The target is a Pseudomonas protein, the lysozyme inhibitor LprI-like N-terminal domain-containing protein.

Target sequence, possibly a single domain: MMRCLAVLCAVVFSLHASAEDKYSAEYDACVEKSEGITSNLNDCNSKELALQNTRLNESYKAAIGALSDEQKTQLRDAQRLWVKYRDANCFMYYHFSGGTMDQINGAGCMLTMTIDRTEELKWFAETGE

Starting nanobody, numbered sequentially along the chain: QVQLQESGGGLVQPGGSLRLSCAASGRTSVFYTTGWFRQAPGKGREFVASITNVRGDTDYTDSVKGRFTISRDNAKNTMYLQMNNLKPEDTATYYCARLNWDLLTPDEEWYDHWGQGTQVTVSS

Folding the sequences together gives this model.
Amino acid sequence: MMRCLAVLCAVVFSLHASAEDKYSAEYDACVEKSEGITSNLNDCNSKELALQNTRLNESYKAAIGALSDEQKTQLRDAQRLWVKYRDANCFMYYHFSGGTMDQINGAGCMLTMTIDRTEELKWFAETGE
Amino acid sequence: QVQLQESGGGLVQPGGSLRLSCAASGRTSVFYTTGWFRQAPGKGREFVASITNVRGDTDYTDSVKGRFTISRDNAKNTMYLQMNNLKPEDTATYYCARLNWDLLTPDEEWYDHWGQGTQVTVSS
């Protein structure tokens, strides 16, 4: 009896790149040089957060520029909610255990969420044109 | 969660100067933008200036460029607006406002937190 395998071939969901692929080369070098020391890792994360926040802002502006007036309003509303959600969600990591790993895990939360949102905003910008 | 309090308003003659302060208290985000808006009697609220926390980028409405300077003192959690060469058309209630994103924007709907306002009157 033939099984339907054709349905499984339809979709490749990896078009949205993972956050790991979008960290800067400077970040990777900083982390390697840190030797796992918490204060050095915190410095690496702080610098990378500033860079990724800049990328987020650029992708938001590009998306807004590519969208219709109705879509601009919808994206602006979504982005305002997403900013609040990221801060609330990552607060859990920053305060989870009370130990020194909380800073590392909180910064990781901020970085991952910011990178992922940047890629989504780029998709809006590219698809809206 | 964050609370904002303006001070430094008053009555000044044309050509005079004032410095407004916006003190922040309570919980603050890692990323934020602080701005000044103003509202003259019978008019809508308009953007004056803003500054981003992390990068320190600034923006000004055209009518105040070269006369007003926005700055902040991170140690005091206070943002300042230095207003020089004041004109009668600068008369308004001045509000400080904050959004929890390091986005340089004149759009007031982005700003979630607002102070009570301080009056600036420029009159001979």

Every structure and binding outcome here is a computed prediction, with no affinity measurement behind it.

We begin on the nanobody with methionine in place of Phe31 in CDR1, and arginines in place of Asn100 and Asp102 in CDR3. This mutant is predicted to bind worse than the starting design, which stays our baseline. Neither can be placed on the target with confidence, so we have no contacts to explain the difference.

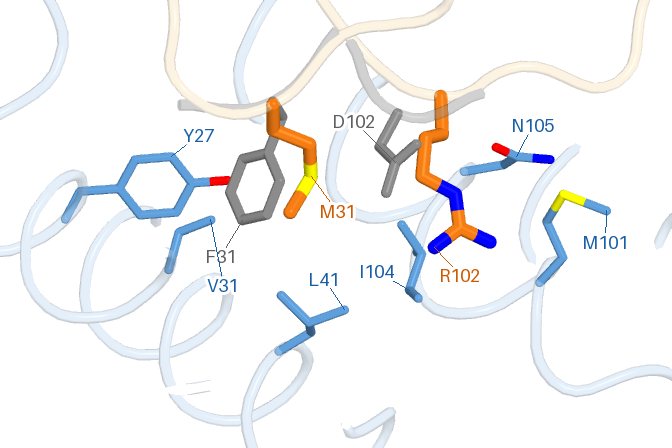
Met31 and Arg102 with target residues including Tyr27, Leu41 and Met101, the old binder laid onto the new pose; old side chains are gray, new ones orange and target residues blue. Only one of the repeated predictions is pictured each time, with dashes for its possible hydrogen bonds; the text goes by what most predictions agree on, which may be fewer bonds.

Now take tyrosine in place of Asp102 and methionine in place of Leu103. Again the prediction is worse binding. These CDR3 substitutions remove a charge and add bulk, but how the nanobody sits remains uncertain.

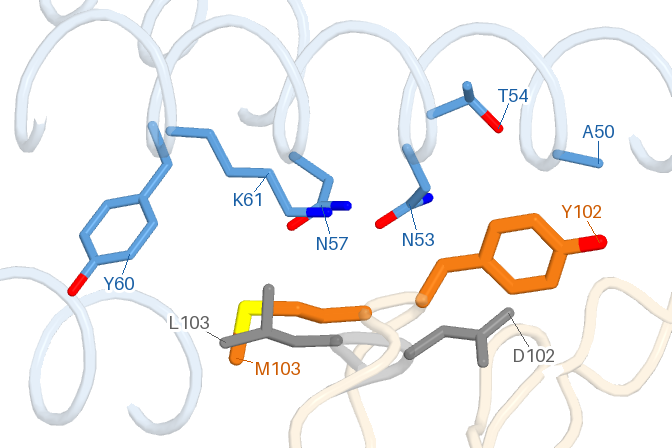
Tyrosine at 102 and methionine at 103, with the target's Asn53, Asn57 and Tyr60.

With arginine in place of Val54 in CDR2 and isoleucine in place of Leu103, the nanobody is also predicted to bind worse. There is still no reliable pose from which to read a cause.

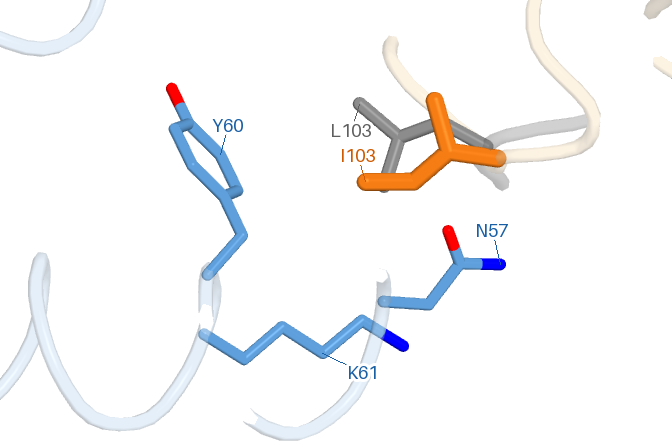
Isoleucine at 103, with the target's Asn57, Tyr60 and Lys61.

Next come isoleucine in place of Phe31, leucine in place of Asn100 and glutamate in place of Asp102. This mutant is predicted to bind better and becomes the baseline. We now have a pose to examine. Ile31 rests against the target's Leu49 and Met110, a natural hydrophobic match, and Leu100 lies along the target's Lys84 and Asp87. Glu102 touches the target's Asn53, and its backbone hydrogen-bonds to that residue and to Asn57. The new aliphatic side chains may help seat the loops, though the three substitutions share the credit.

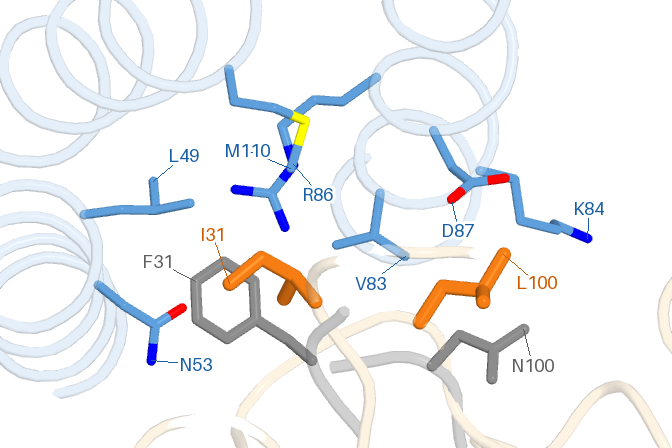
Isoleucine at 31 and leucine at 100, with the target's Leu49, Met110, Lys84 and Asp87.

Isoleucine in place of Val30, in CDR1, is predicted to bind about the same, so we keep valine. Valine lies against the target's Tyr94 and Met110, whereas isoleucine meets Ser46. The nanobody's Ile31 picks up the target's Asn53, while its Arg27 and Ser29 lose their polar bonds to the target's Asp87. Apparently this loop can trade contacts at little net cost.

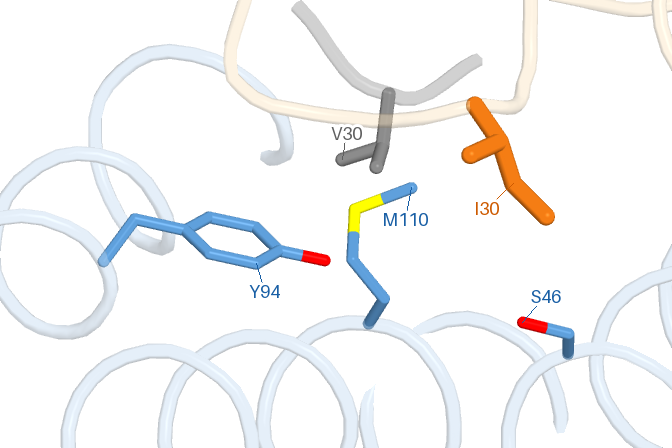
Isoleucine at 30, with the target's Ser46, Tyr94 and Met110.

What about glutamate in place of Asp112, in CDR3? Predicted binding is worse. The aspartate nestles against the target's Lys84 and forms a salt bridge with it, and the mutant has no dependable pose. Since the charge is unchanged, side-chain length may matter here.

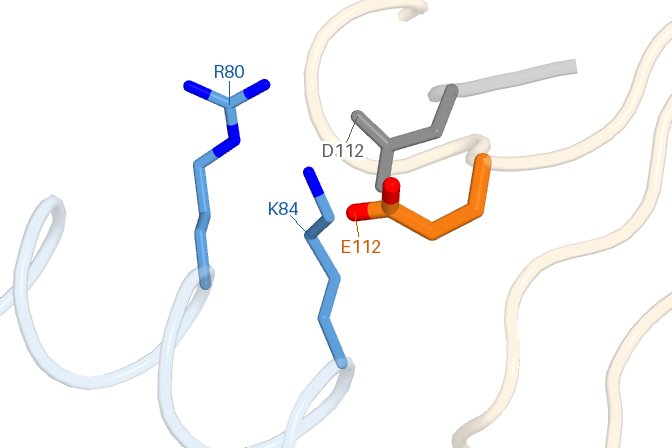
Glutamate at 112, with the target's Arg80 and Lys84.

We turn to alanine in place of Ser29, phenylalanine in place of Ile31 and aspartate in place of Glu102. Predicted binding is essentially unchanged, and the baseline stands. Alanine has no hydroxyl to keep serine's hydrogen bond to the target's Asp87. Phe31 covers the target's Leu49 and Met110, as isoleucine does, and also reaches Asn53. Asp102 keeps the backbone bond to the target's Asn57 but lets go of Asn53. A flat result like this can hide opposing effects.

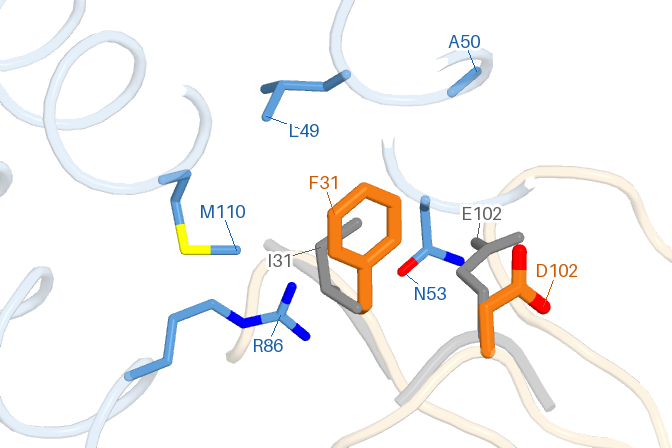
Phenylalanine at 31 and aspartate at 102, with the target's Leu49, Asn53 and Met110.

Now consider aspartate in place of Glu102 alone. This mutant is predicted to bind far better, and we adopt it, restoring the starting residue. Aspartate still touches the target's Asn53 and bonds through its backbone to Asn57, but the backbone bond to Asn53 is gone, so the contacts do not explain the gain. Perhaps the shorter side chain suits the loop's shape. It also appears that Ala29 and Phe31, between them, cancelled this benefit in the previous mutant.

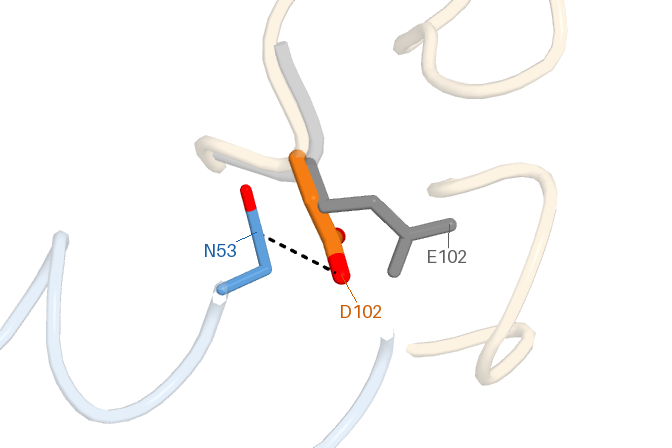
Aspartate at 102, with the target's Asn53.

The next mutant has isoleucine in place of Val54, glutamate in place of Asp102 and glycine in place of Asp112. It is predicted to bind far worse. Ile54 makes fuller contact with the target's Ala50, and Glu102 regains the backbone bond to Asn53, but glycine cannot form the salt bridge to the target's Lys84. In CDR1, Arg27 and Ser29 lose their bonds to the target's Asp87, and Arg27 leaves Phe91. New hydrogen bonds from the nanobody's Trp101 and His113 evidently do not compensate. We already know glutamate is less favored at 102, and the missing salt bridge probably adds to the cost.

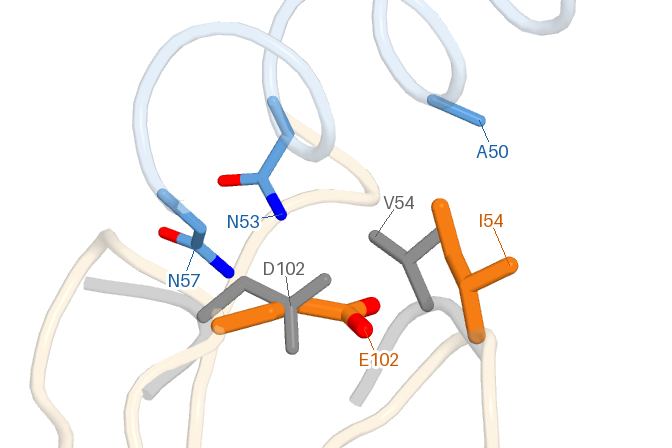
Glutamate at 102 and isoleucine at 54, with the target's Ala50, Asn53 and Asn57.

Suppose we put phenylalanine in place of Ile31, serine in place of Asp57 in CDR2, and asparagine in place of Leu100. The prediction is far worse binding. The nanobody's position 57 has no lasting contact either way. Phe31 gains the target's Ala50 but loses Met110, and polar Asn100 only grazes the target's Val83 and Asp87, where leucine lies snugly on Lys84 and Asp87. The nanobody's Val30 also comes off the target's Tyr94. Positions 31 and 100 are back to their starting residues, which suggests that one or both aliphatic side chains are doing real work.

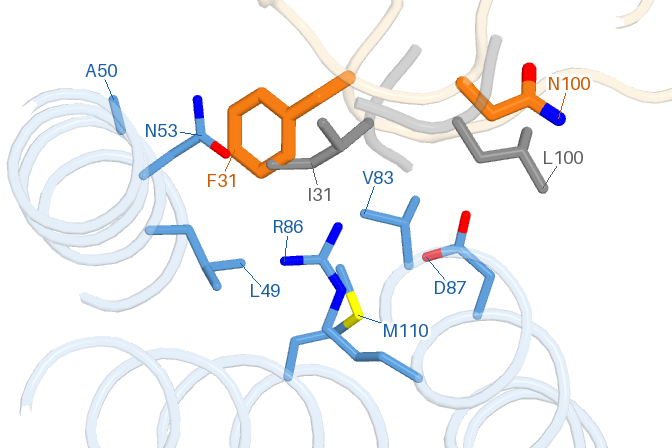
Phenylalanine at 31 and asparagine at 100, with the target's Leu49, Met110, Val83 and Asp87.

With lysine in place of Arg55 in CDR2 and valine in place of Leu100, the nanobody is predicted to bind better, and both substitutions enter the baseline. Lysine preserves arginine's hydrogen bond to the target's Thr54. Valine keeps the contacts with the target's Lys84 and Asp87 and adds Val83, while the nanobody's Asp102 gains a further hydrogen bond to the target's Asn57. A compact, branched side chain may fit more closely against this helix, although we cannot separate its effect from the lysine's.

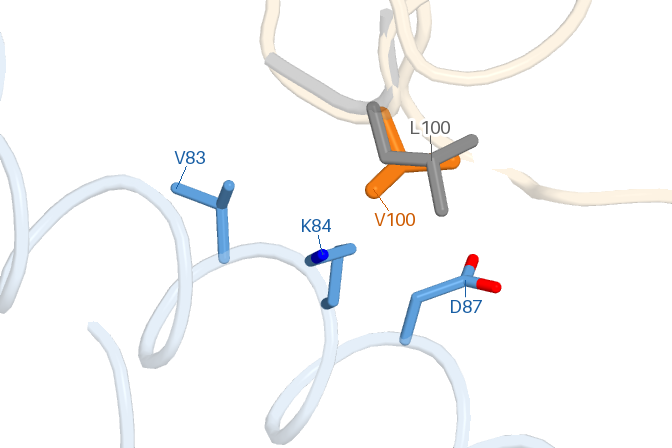
Valine at 100, with the target's Val83, Lys84 and Asp87.

Next we have methionine in place of Val30, leucine in place of Lys55 and leucine in place of Val100. This combination is predicted to bind worse. Each position gives something up. Met30 keeps the target's Tyr94 but loses Met110, Leu55 has no polar group to bond with Thr54, and Leu100 loses the target's Val83. Any of these could contribute.

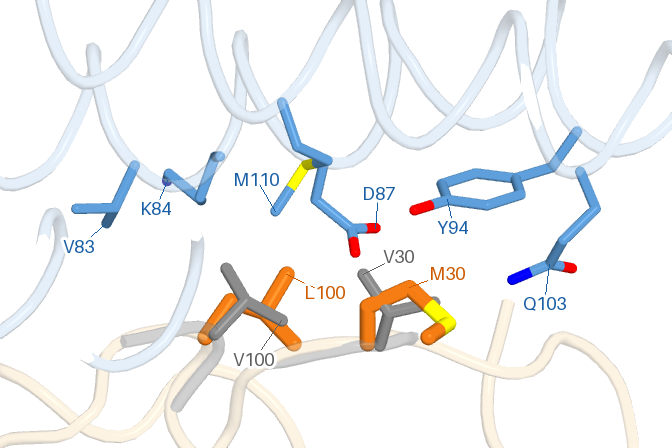
Leucine at 100 and methionine at 30, with the target's Val83, Asp87, Tyr94 and Met110.

Serine in place of Trp101, in CDR3, is predicted to bind far worse. Tryptophan spreads across the target's Leu56, Asn57, Tyr60, Gln79 and Val83 and hydrogen-bonds to Asn57. Serine merely brushes Asn57 and Val83. The nanobody's Leu103 and Trp110 make new contacts nearby, but its Val30 and Ile31 both lose the target's Met110. The large ring seems to be an anchor whose removal is felt as far away as CDR1.

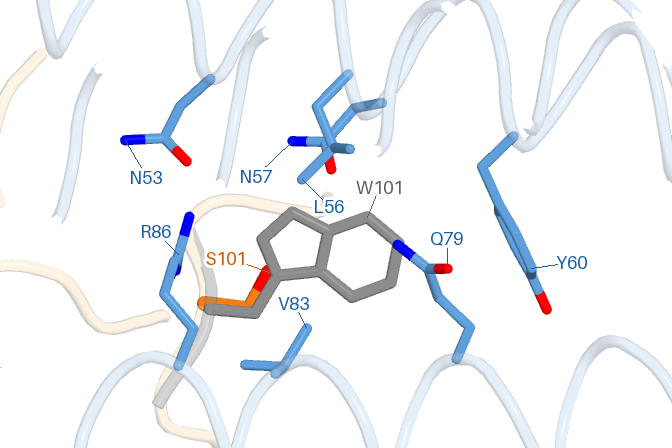
Serine at 101, with the target's Leu56, Asn57, Tyr60, Gln79 and Val83.

In CDR1, serine in place of Thr28 together with glutamate in place of Ser29 gives worse predicted binding. Position 28 loses only a faint touch on the target's Phe91. Position 29 loses its hydrogen bond to the target's Asp87 and brings a negative charge near that acid. Repulsion is a plausible cause, and a new bond from the nanobody's Arg27 to the backbone of Asp87 does not make up for the loss.

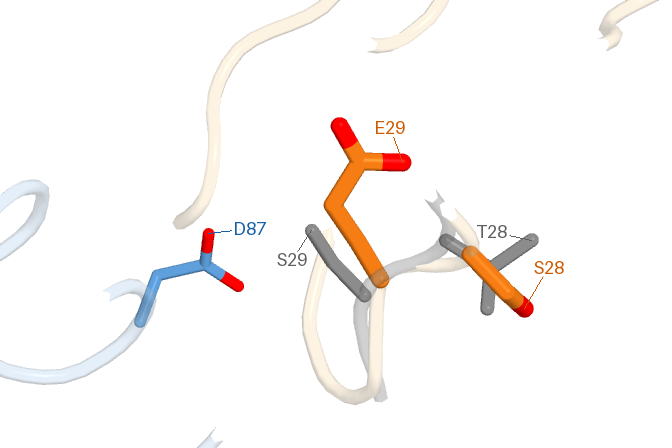
Glutamate at 29 and serine at 28, with the target's Asp87.

Within CDR3, take leucine in place of Val100, aspartate in place of Leu104 and tyrosine in place of Asp107. Binding is predicted to be far worse. Leu100 retains only the target's Asp87, and position 104 stays out of steady contact. Tyrosine gives up the salt bridge from Asp107 to the target's Arg76, and the nanobody's Glu109 loses its bridge to that arginine too. Leaving Arg76 without its acidic partners probably hurts, alongside the looser fit at 100.

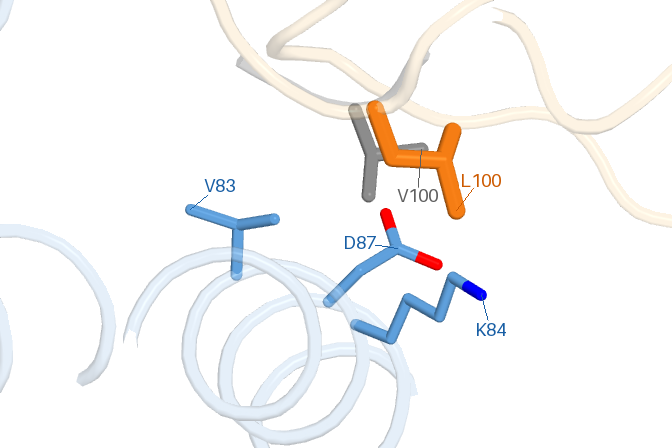
Leucine at 100, with the target's Val83, Lys84 and Asp87.

Now we try isoleucine in place of Thr28, lysine in place of Ser29 and isoleucine in place of Trp110. The mutant is predicted to bind far worse, and it has no trustworthy pose. In the baseline, Thr28 hardly touches the target and Ser29 bonds to its Asp87, while Trp110 in CDR3 lies across the target's Tyr60, Arg76, Gln79 and Arg80. A broad aromatic ring suits flat tyrosine and arginine groups, so its loss is the leading suspect, though it is not tested alone.

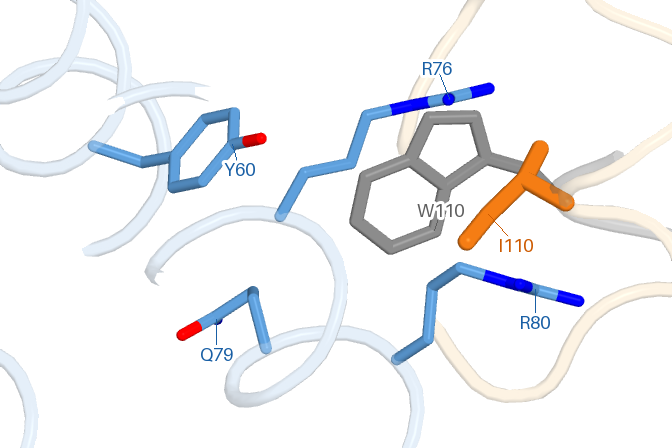
Isoleucine at 110, with the target's Tyr60, Arg76, Gln79 and Arg80, the mutant laid onto the baseline's pose.

Arginines in place of Thr28 and Asp112 also yield far worse predicted binding. The pose becomes uncertain here too. Thr28 has little contact to lose, but at 112 a positive charge replaces the salt-bridge partner of the target's Lys84. Together with the glutamate and glycine mutants, this points to a preference for a short acid.

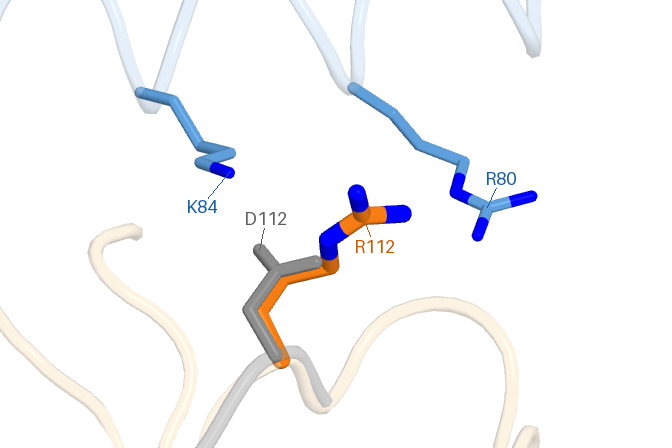
Arginine at 112, with the target's Arg80 and Lys84.

And leucine in place of Trp101? It is predicted to bind far worse, with no convincing placement on the target. Leucine is hydrophobic, but it is smaller than tryptophan and lacks a side-chain donor for the target's Asn57. Taken with serine, it suggests that this site needs the ring's breadth, and perhaps its hydrogen bond.

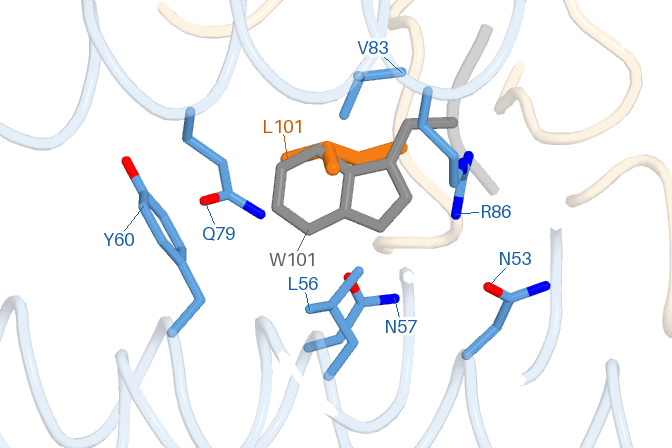
Leucine at 101, with the target's Leu56, Asn57, Tyr60, Gln79 and Val83.

The best design overall therefore has isoleucine in place of Phe31, lysine in place of Arg55 and valine in place of Asn100. It has a confidently modelled interface and is predicted to bind far better than the starting nanobody.

Its sequence is: QVQLQESGGGLVQPGGSLRLSCAASGRTSVIYTTGWFRQAPGKGREFVASITNVKGDTDYTDSVKGRFTISRDNAKNTMYLQMNNLKPEDTATYYCARLVWDLLTPDEEWYDHWGQGTQVTVSS

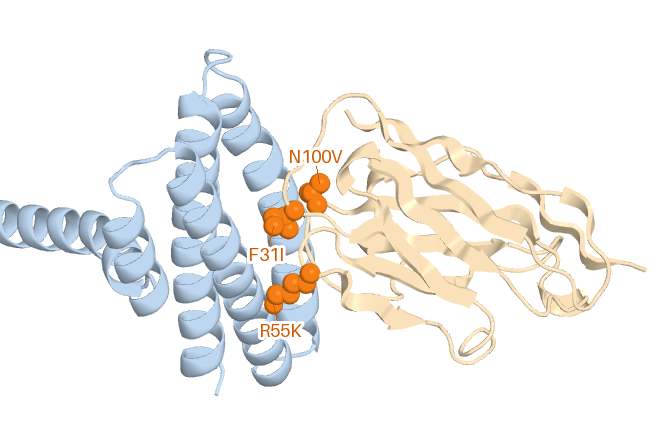
The final complex, with the target pale blue, the nanobody pale orange and the side chains that differ from the start as orange spheres.

So what does this target want? The predictions favor a CDR3 laid across its helices, with Trp101 covering the target's Leu56, Tyr60 and Val83 and bonding to Asn57, and Trp110 against its Tyr60, Arg76 and Arg80. Beside Trp101, they favor a compact valine at 100 and aspartate at 102. The target's basic residues call for acids, with Asp107 and Glu109 facing Arg76, and Asp112 facing Lys84.

In CDR1, the favored design sets aliphatic Val30 and Ile31 on the target's patch of Leu49, Tyr94 and Met110, Arg27 against its Ala88 and Phe91, and a small hydrogen-bond donor, Ser29, at its Asp87. CDR2 supplies a donor, Lys55, for the target's Thr54.

The predictions argue most directly against shrinking Trp101 or lengthening Asp102 or Asp112, even with the charge kept. From the combined mutants, they also caution against shrinking Trp110, removing the acids that face the target's Arg76 and Lys84, and placing a charge at 29 or asparagine at 100.